Reading a nanobody interface with a HigA2-like protein

The starting design is a nanobody modelled against a HigA2-like helix-turn-helix domain-containing protein from Caudoviricetes, lying across a largely helical surface. Its structures and all verdicts on binding come from computation, not measurement.

Target: MSNNLYDLFEEDPTKASLLQVKAHVAIVIIQHVRASGLSQAEVGRLAKLTQPRVSELMRGRLHLFSLQALLNFAHRIGVPTNSACDGIQHVLRLG

Starting nanobody: QVQLQESGGGLVQAGGSLRLSCAASGTTSRILTMGWYRQAPGKERELVASIFPGGTTFYADSVKGRFTISRDNAKNTVYLQMNSLKPEDTAVYYCAVASSLGFLSAEDYDYWGQGTQVTVSS

Co-folded model of the target and the binder:
């Protein structure tokens, strides 16, 4: 009998593309905040989020955020749009 | 439950290369985030690299350009290719996986391997 065919790393390609975009946007945000030198309290004021919420993002807890929330966050803290899309353009192309 | 088995550690000269492997097995939750941590004597455990669904990667600054994380979904295996090794890379390397997208805090990883020693001699 073959081992359980439930692939532990298997991903639905459509879901994987969404998660890829989400992870990339979050990483750009985190790197932007680290480079800025802003405190989490200051980031919270800019992003209109509580400091504990900012802390969750900065710890990389991406399962707590929707893609829309991450994009709003990026916008509010001044992450350039081309920076947010760089590296995932292949996922975003429609055609 | 998920079990993780690391391999590929050892002794290597500075400037050399090693490839670590982490084979995962189990019958529970699908794994989303996979990563490698390391712990040097007297230091806290630190993230080395993470890989997400779709292939997005994250690296600690100290290893960027030298280390590459990858995965083979058909084999349920994650790899860490370590090139241009330095004595400062000497540590026990741990494979870790999560059923969530958390990656920067060790507390968000659900399953851990036993670790494999990497020693880089000058």
């Amino acid at each position: 009998m073959s081992n359980n065919l439930y692939d532990l790393f298997e991903e639905d390609p459509t879901k994987a593309s969404l998660l890829q975009v989400k992870a990339h946007v979050a990483i750009v945000i985190i790197q932007h905040v680290r480079a800025s030198g802003l405190s989490q309290a200051e980031v919270g004021r800019l992003a209109k989020l509580t400091q504990p919420r900012v802390s969750e993002l900065m710890r990389g807890r991406l399962h707590l955020f929707s893609l829309q929330a991450l994009l709003n966050f990026a916008h509010r803290i001044g992450v350039p749009t081309n920076s947010a899309c760089d590296g995932i353009q292949h996922v975003l192309r429609l055609g | 439950q998920v079990q993780l088995q690391e391999s590929g550690g050892g002794l290597v000269q500075a400037g050399g290369s090693l490839r670590l492997s982490c084979a995962a097995s189990g019958t529970t939750s699908r794994i989303l985030t996979m990563g490698w941590y390391r712990q040097a004597p007297g230091k806290e455990r630190e993230l080395v690299a993470s890989i997400f669904p779709g292939g997005t990667t994250f690296y600690a600054d100290s290893v960027k350009g030298r280390f590459t994380i990858s995965r083979d979904n058909a084999k349920n295996t994650v790899y860490l290719q370590m090139n241009s090794l330095k004595p400062e890379d000497t540590a026990v390397y741990y494979c870790a996986v999560a059923s969530s997208l958390g990656f920067l805090s060790a507390e968000d990883y659900d399953y851990w391997g036993q670790g494999t020693q990497v020693t880089v001699s000058s």

Numbering is sequential along each chain, not by an antibody scheme. CDR1 and nearby framework residues meet target L8, F9 and E10. CDR2 rests on the helix bearing target L19, A23 and I27, while CDR3 follows the target from R59 to H63. Each step mutates the template, meaning the best nanobody so far.

Problem 1. In CDR3, L101 packs against target L19, K22 and L62, and G102 grazes G60 through H63. What does L101E+G102V do?

Solution. Predicted binding is stronger, and this becomes the template. E101 forms a salt bridge with target K22 and backbone hydrogen bonds with L62 and H63, while V102 makes little contact. Pairing an acid with lysine plausibly helps, but neither mutation is tested alone.

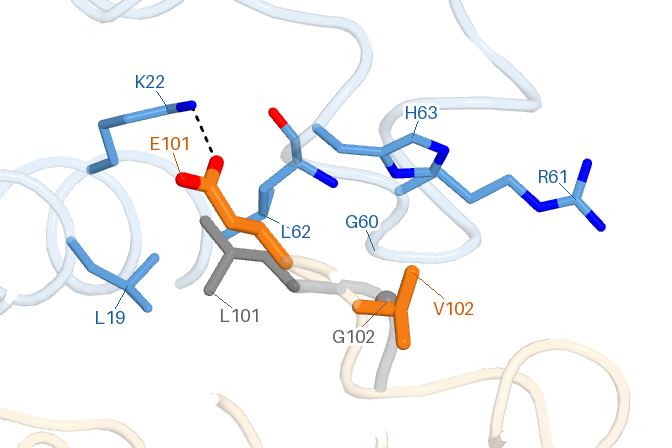
L101E+G102V near target L19, K22 and G60 through H63, with old side chains gray, new ones orange and target residues blue. Each close-up shows one of several predicted models, with close polar atoms joined by dashes; the text follows the consensus of the predictions, so the two can differ.

Problem 2. S29 in CDR1 brushes target L8, and F52 in CDR2 packs against L19, A23 and L62. How does S29L+F52Y fare?

Solution. It is predicted to destabilize the complex greatly, leaving no reliable pose. Tyrosine's hydroxyl may suit this nonpolar patch poorly, though S29L could also be responsible.

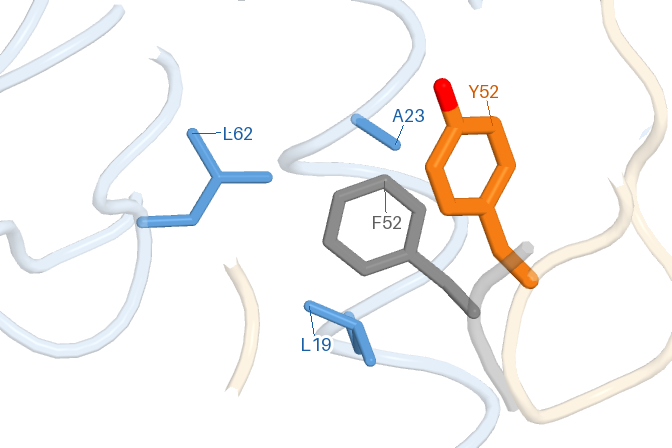
F52Y beside target L19, A23 and L62.

Problem 3. E101 pairs with target K22, and D108 in CDR3 pairs with R61. What follows from E101D+D108M?

Solution. The pair is expected to reduce affinity sharply. D101 keeps the glutamate's contacts, but M108 only skims target R61 and H63. The lost salt bridge to R61 is the likelier cause.

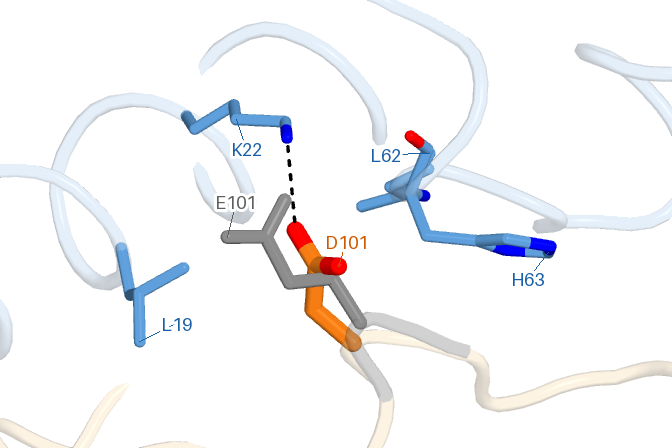
E101D beside target L19, K22, L62 and H63.

Problem 4. I31 in CDR1 lies against target L8 and F9, and L104 in CDR3 against R59 and G60. What about I31L+L104Q?

Solution. Predicted binding is much weaker. Q104 hydrogen-bonds to target R34 and the M58 backbone but stops packing on G60, and L31 loses a backbone bond to E10. New hydrogen bonds may not repay the cost of partly burying a polar group.

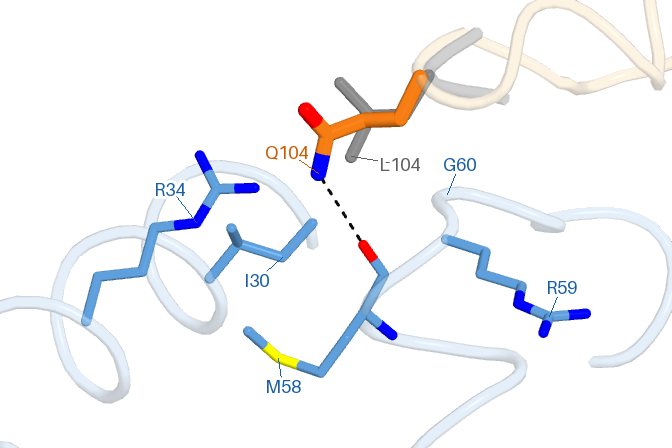
L104Q among target I30, R34, M58, R59 and G60.

Problem 5. In CDR2, F52 covers target L19, A23 and L62, and the G54 backbone bonds to Q20. What does F52L+G54S bring?

Solution. A large drop in affinity is expected, and the placement becomes uncertain. Leucine may underfill the ring's space, or the loop may need glycine's backbone freedom.

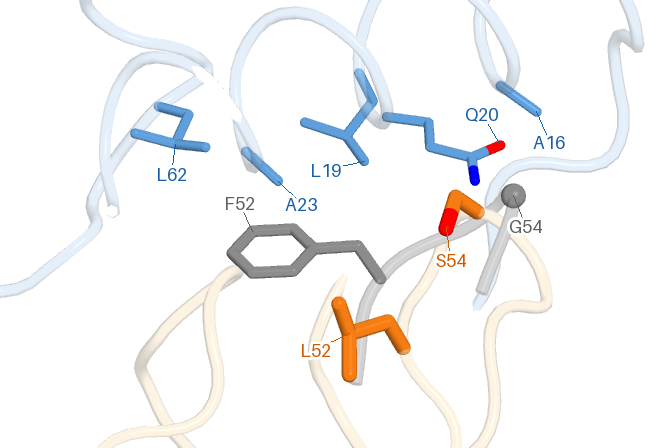
F52L+G54S near target A16, L19, Q20, A23 and L62.

Problem 6. P53 in CDR2 touches target E10, A16 and L19, while F103 in CDR3 sits against I27, I30, G60 and L62. How does P53I+F103K compare?

Solution. The complex is predicted to be far less stable, with no dependable arrangement. Lysine would bring charge into a hydrophobic patch, and losing proline may loosen CDR2.

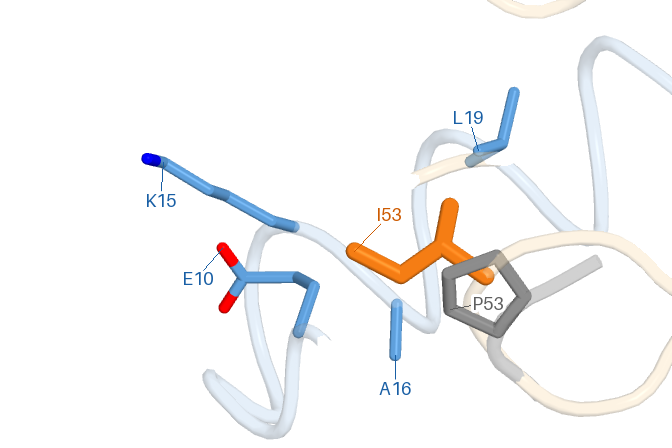
P53I, laid onto the template's pose, near target E10, K15, A16 and L19.

Problem 7. L104 rests on target R59 and G60, and D108 pairs with R61. What happens with L104W+D108W?

Solution. Predicted binding is far weaker, and no convincing pose emerges. Tryptophan may crowd position 104, and at 108 it cannot form the salt bridge.

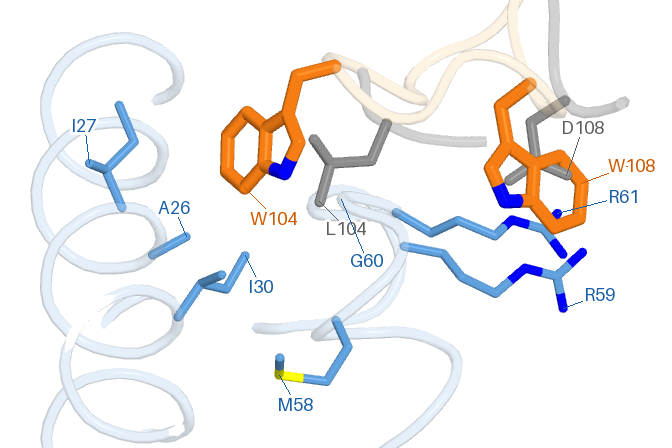
L104W+D108W near target I27, I30 and M58 through R61.

Problem 8. R30 in CDR1 leans on target E10, and F103 on I27, I30, G60 and L62. Where does R30N+F103L lead?

Solution. It is expected to reduce affinity steeply, and the pose is unresolved. Leucine preserves hydrophobicity, so the ring's shape may matter, although removing a positive charge near target E10 could contribute.

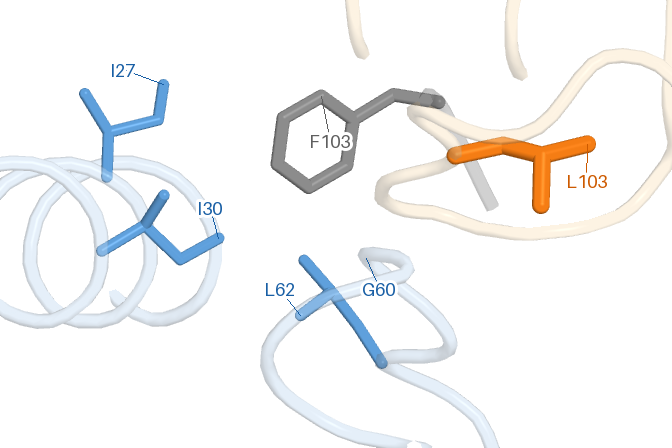
F103L, laid onto the template's pose, beside target I27, I30, G60 and L62.

Problem 9. E101 engages target L19, K22, L62 and H63, next to F103 on its hydrophobic patch. What is the effect of E101G+F103V?

Solution. The pair is predicted to destabilize the complex severely, and no pose can be trusted. Both side chains shrink, probably stripping CDR3 of much of its packing.

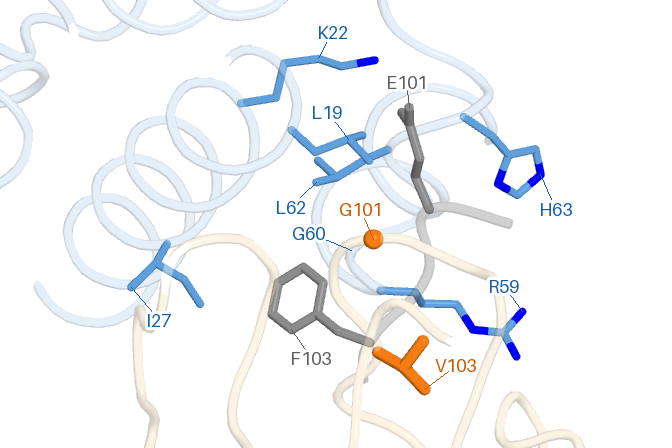
E101G+F103V near target L19, K22, I27, G60, L62 and H63.

Problem 10. L104 packs against target R59 and G60, and its neighbor S105 bonds to the R59 backbone. What does L104I+S105T do?

Solution. It is expected to enhance affinity and becomes the template. I104 keeps the packing, T105 adds a backbone-to-backbone bond with target R59, and F103 regains one with G60, though binder E107 loses a salt bridge to R61. These beta-branched residues may steady the loop.

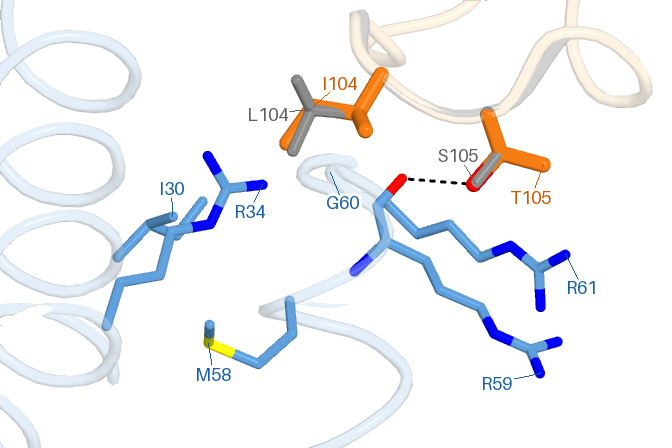
L104I+S105T near target I30, R34 and M58 through R61.

Problem 11. T57 in CDR2 only grazes target I27, and S99 in CDR3 has no lasting contact. What comes of T57A+S99T?

Solution. Predicted binding is essentially unchanged, so the template stays. Neither replacement engages the target further, which fits their peripheral positions.

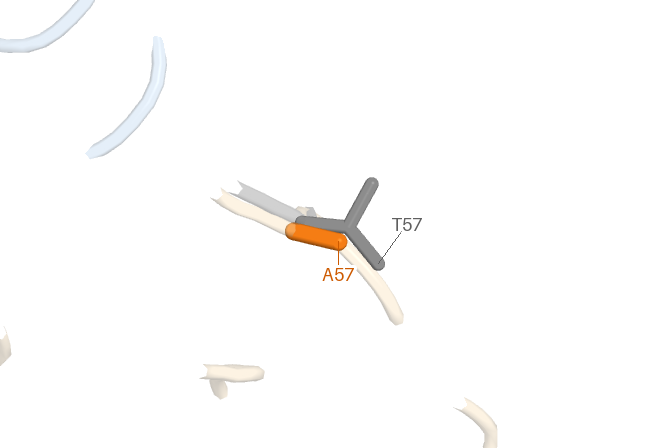
T57A, with no target residue close enough to draw.

Problem 12. E101 pairs with target K22, and I104 lies on R59 and G60. What if E101L+I104L restores both leucines?

Solution. Expected affinity is about the same, and the template stands. L101 gives up the salt bridge but packs against target K22 and keeps the backbone bonds to L62 and H63, while L104 also reaches I30. The charge pair therefore seems dispensable in this setting.

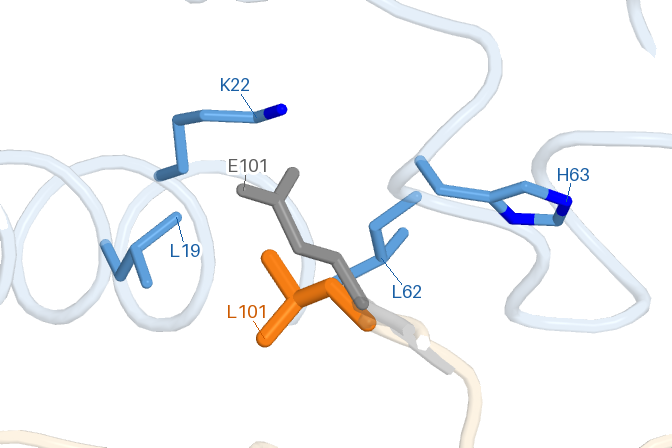
E101L beside target L19, K22, L62 and H63.

Problem 13. G26 in CDR1 skims target L8, and F103 packs against I27, I30, G60 and L62. How does G26P+F103W fare?

Solution. Predicted binding falls far below the template's, without a credible pose. Tryptophan may be too large for this site, or proline may distort CDR1.

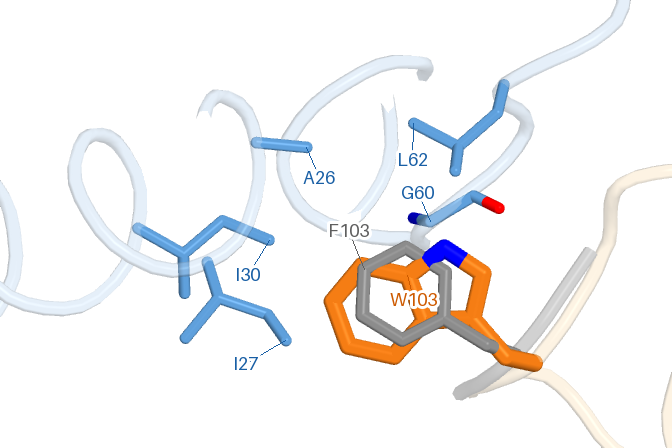
F103W among target A26, I27, I30, G60 and L62.

Problem 14. T33 in CDR1 has no persistent target contact, and T57 brushes I27. What follows from T33I+T57A?

Solution. The pair is predicted to stabilize the complex and is carried forward as the template. Neither residue gains a contact, but binder F58 now packs against target I30, while binder I31 releases L8 and E10. Step 11 hints that T33I matters more, perhaps by reshaping the loops, but direct contacts do not explain the gain.

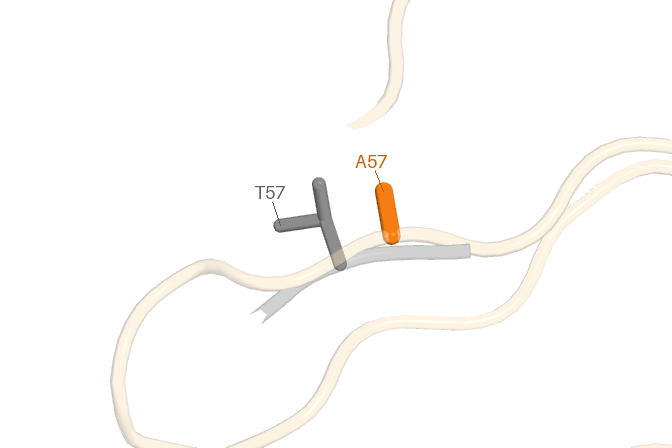
T57A, shown without target residues because none lies near enough.

Problem 15. F58 in CDR2 and F103 both touch target I27 and I30. What does F58M+F103N bring?

Solution. Affinity is expected to drop heavily, and the placement is unreliable. Both rings leave the same hydrophobic surface, which polar asparagine probably covers poorly.

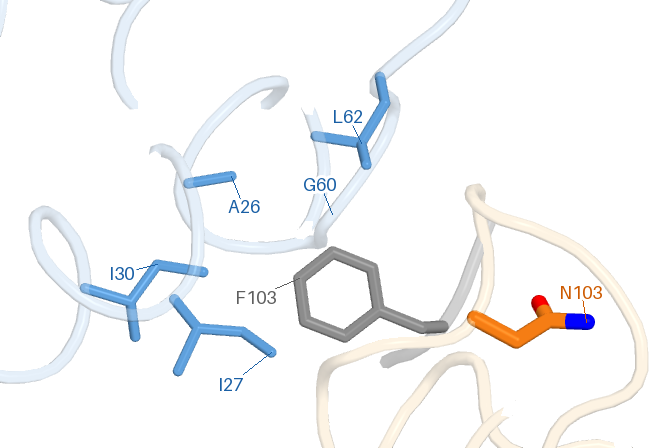
F103N among target A26, I27, I30, G60 and L62.

Problem 16. E101 meets target L19, K22, L62 and H63, and I104 meets R59 and G60. What about E101L+I104F?

Solution. Predicted binding is much weaker, with no settled pose. Since step 12 tolerates L101, suspicion falls on F104, whose ring may not fit against the target backbone.

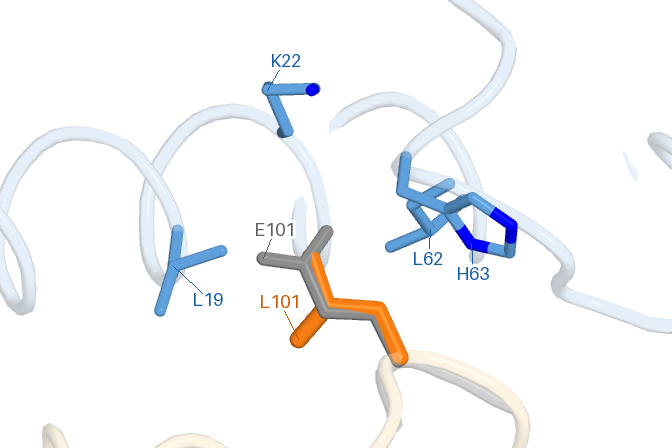
E101L near target L19, K22, L62 and H63.

Problem 17. F58 and F103 share target I27 and I30, with F103 also reaching G60 and L62. How does F58T+F103I compare?

Solution. It is predicted to destabilize the complex markedly, and the pose is in doubt. Short, branched side chains probably cannot cover the surface that the rings do.

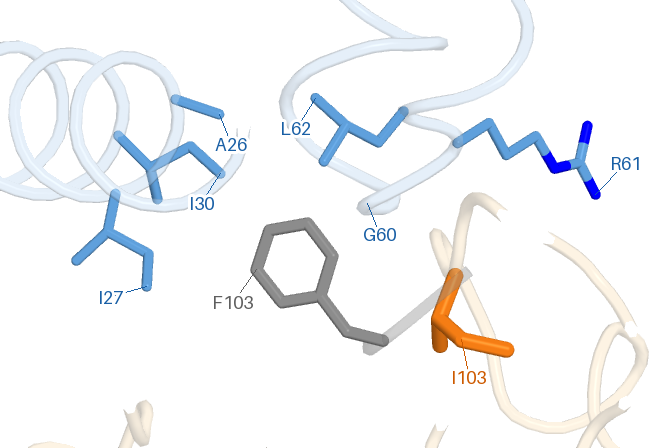
F103I, laid onto the template's pose, near target I27, I30, G60, R61 and L62.

Problem 18. F52 packs against target L19, A23 and L62, and E101 pairs with K22. What is the effect of F52Y+E101D?

Solution. A large loss of affinity is expected, with no trustworthy pose. D101 keeps its contacts in step 3, whereas both Y52 variants lack a clear placement. That points toward the hydroxyl, although both D101 variants also fare badly.

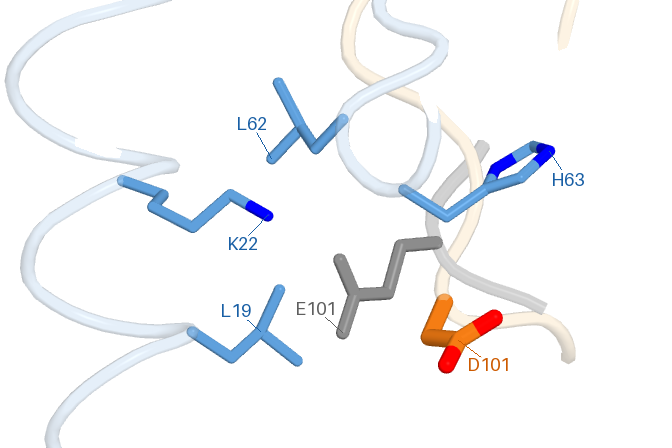
E101D near target L19, K22, L62 and H63.

The best design comes from step 14 and carries T33I+T57A+L101E+G102V+L104I+S105T. Its modelled interface is confident, and its predicted binding is far stronger than the starting design's.

Final nanobody: QVQLQESGGGLVQAGGSLRLSCAASGTTSRILIMGWYRQAPGKERELVASIFPGGTAFYADSVKGRFTISRDNAKNTVYLQMNSLKPEDTAVYYCAVASSEVFITAEDYDYWGQGTQVTVSS

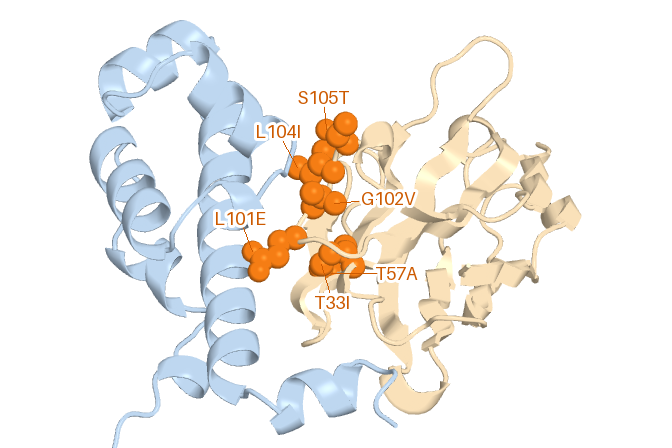
The final complex, with the target pale blue, the nanobody pale orange and side chains that differ from the start as orange spheres.

The predictions favor a binder that covers this target's hydrophobic surface with phenylalanines: F52 on target L19, A23 and L62, F58 on I27 and I30, and F103 on I27, I30, G60 and L62. Binder L32 and P53 add packing on target L19. Every replacement of those rings accompanies much weaker predicted binding, whether smaller, larger or more polar, though always alongside another mutation.

They also favor a CDR3 that hydrogen-bonds along the target backbone, through position 101 to L62 and H63, 103 to G60, and threonine 105 to R59. Position 101 accepts glutamate or leucine beside target K22, position 104 suits isoleucine or leucine, and aspartate at 108 supplies the charge partner for target R61. On this computed evidence, avoid aromatic or polar side chains at 104, shortening 101 to aspartate or glycine, and giving up the acid at 108.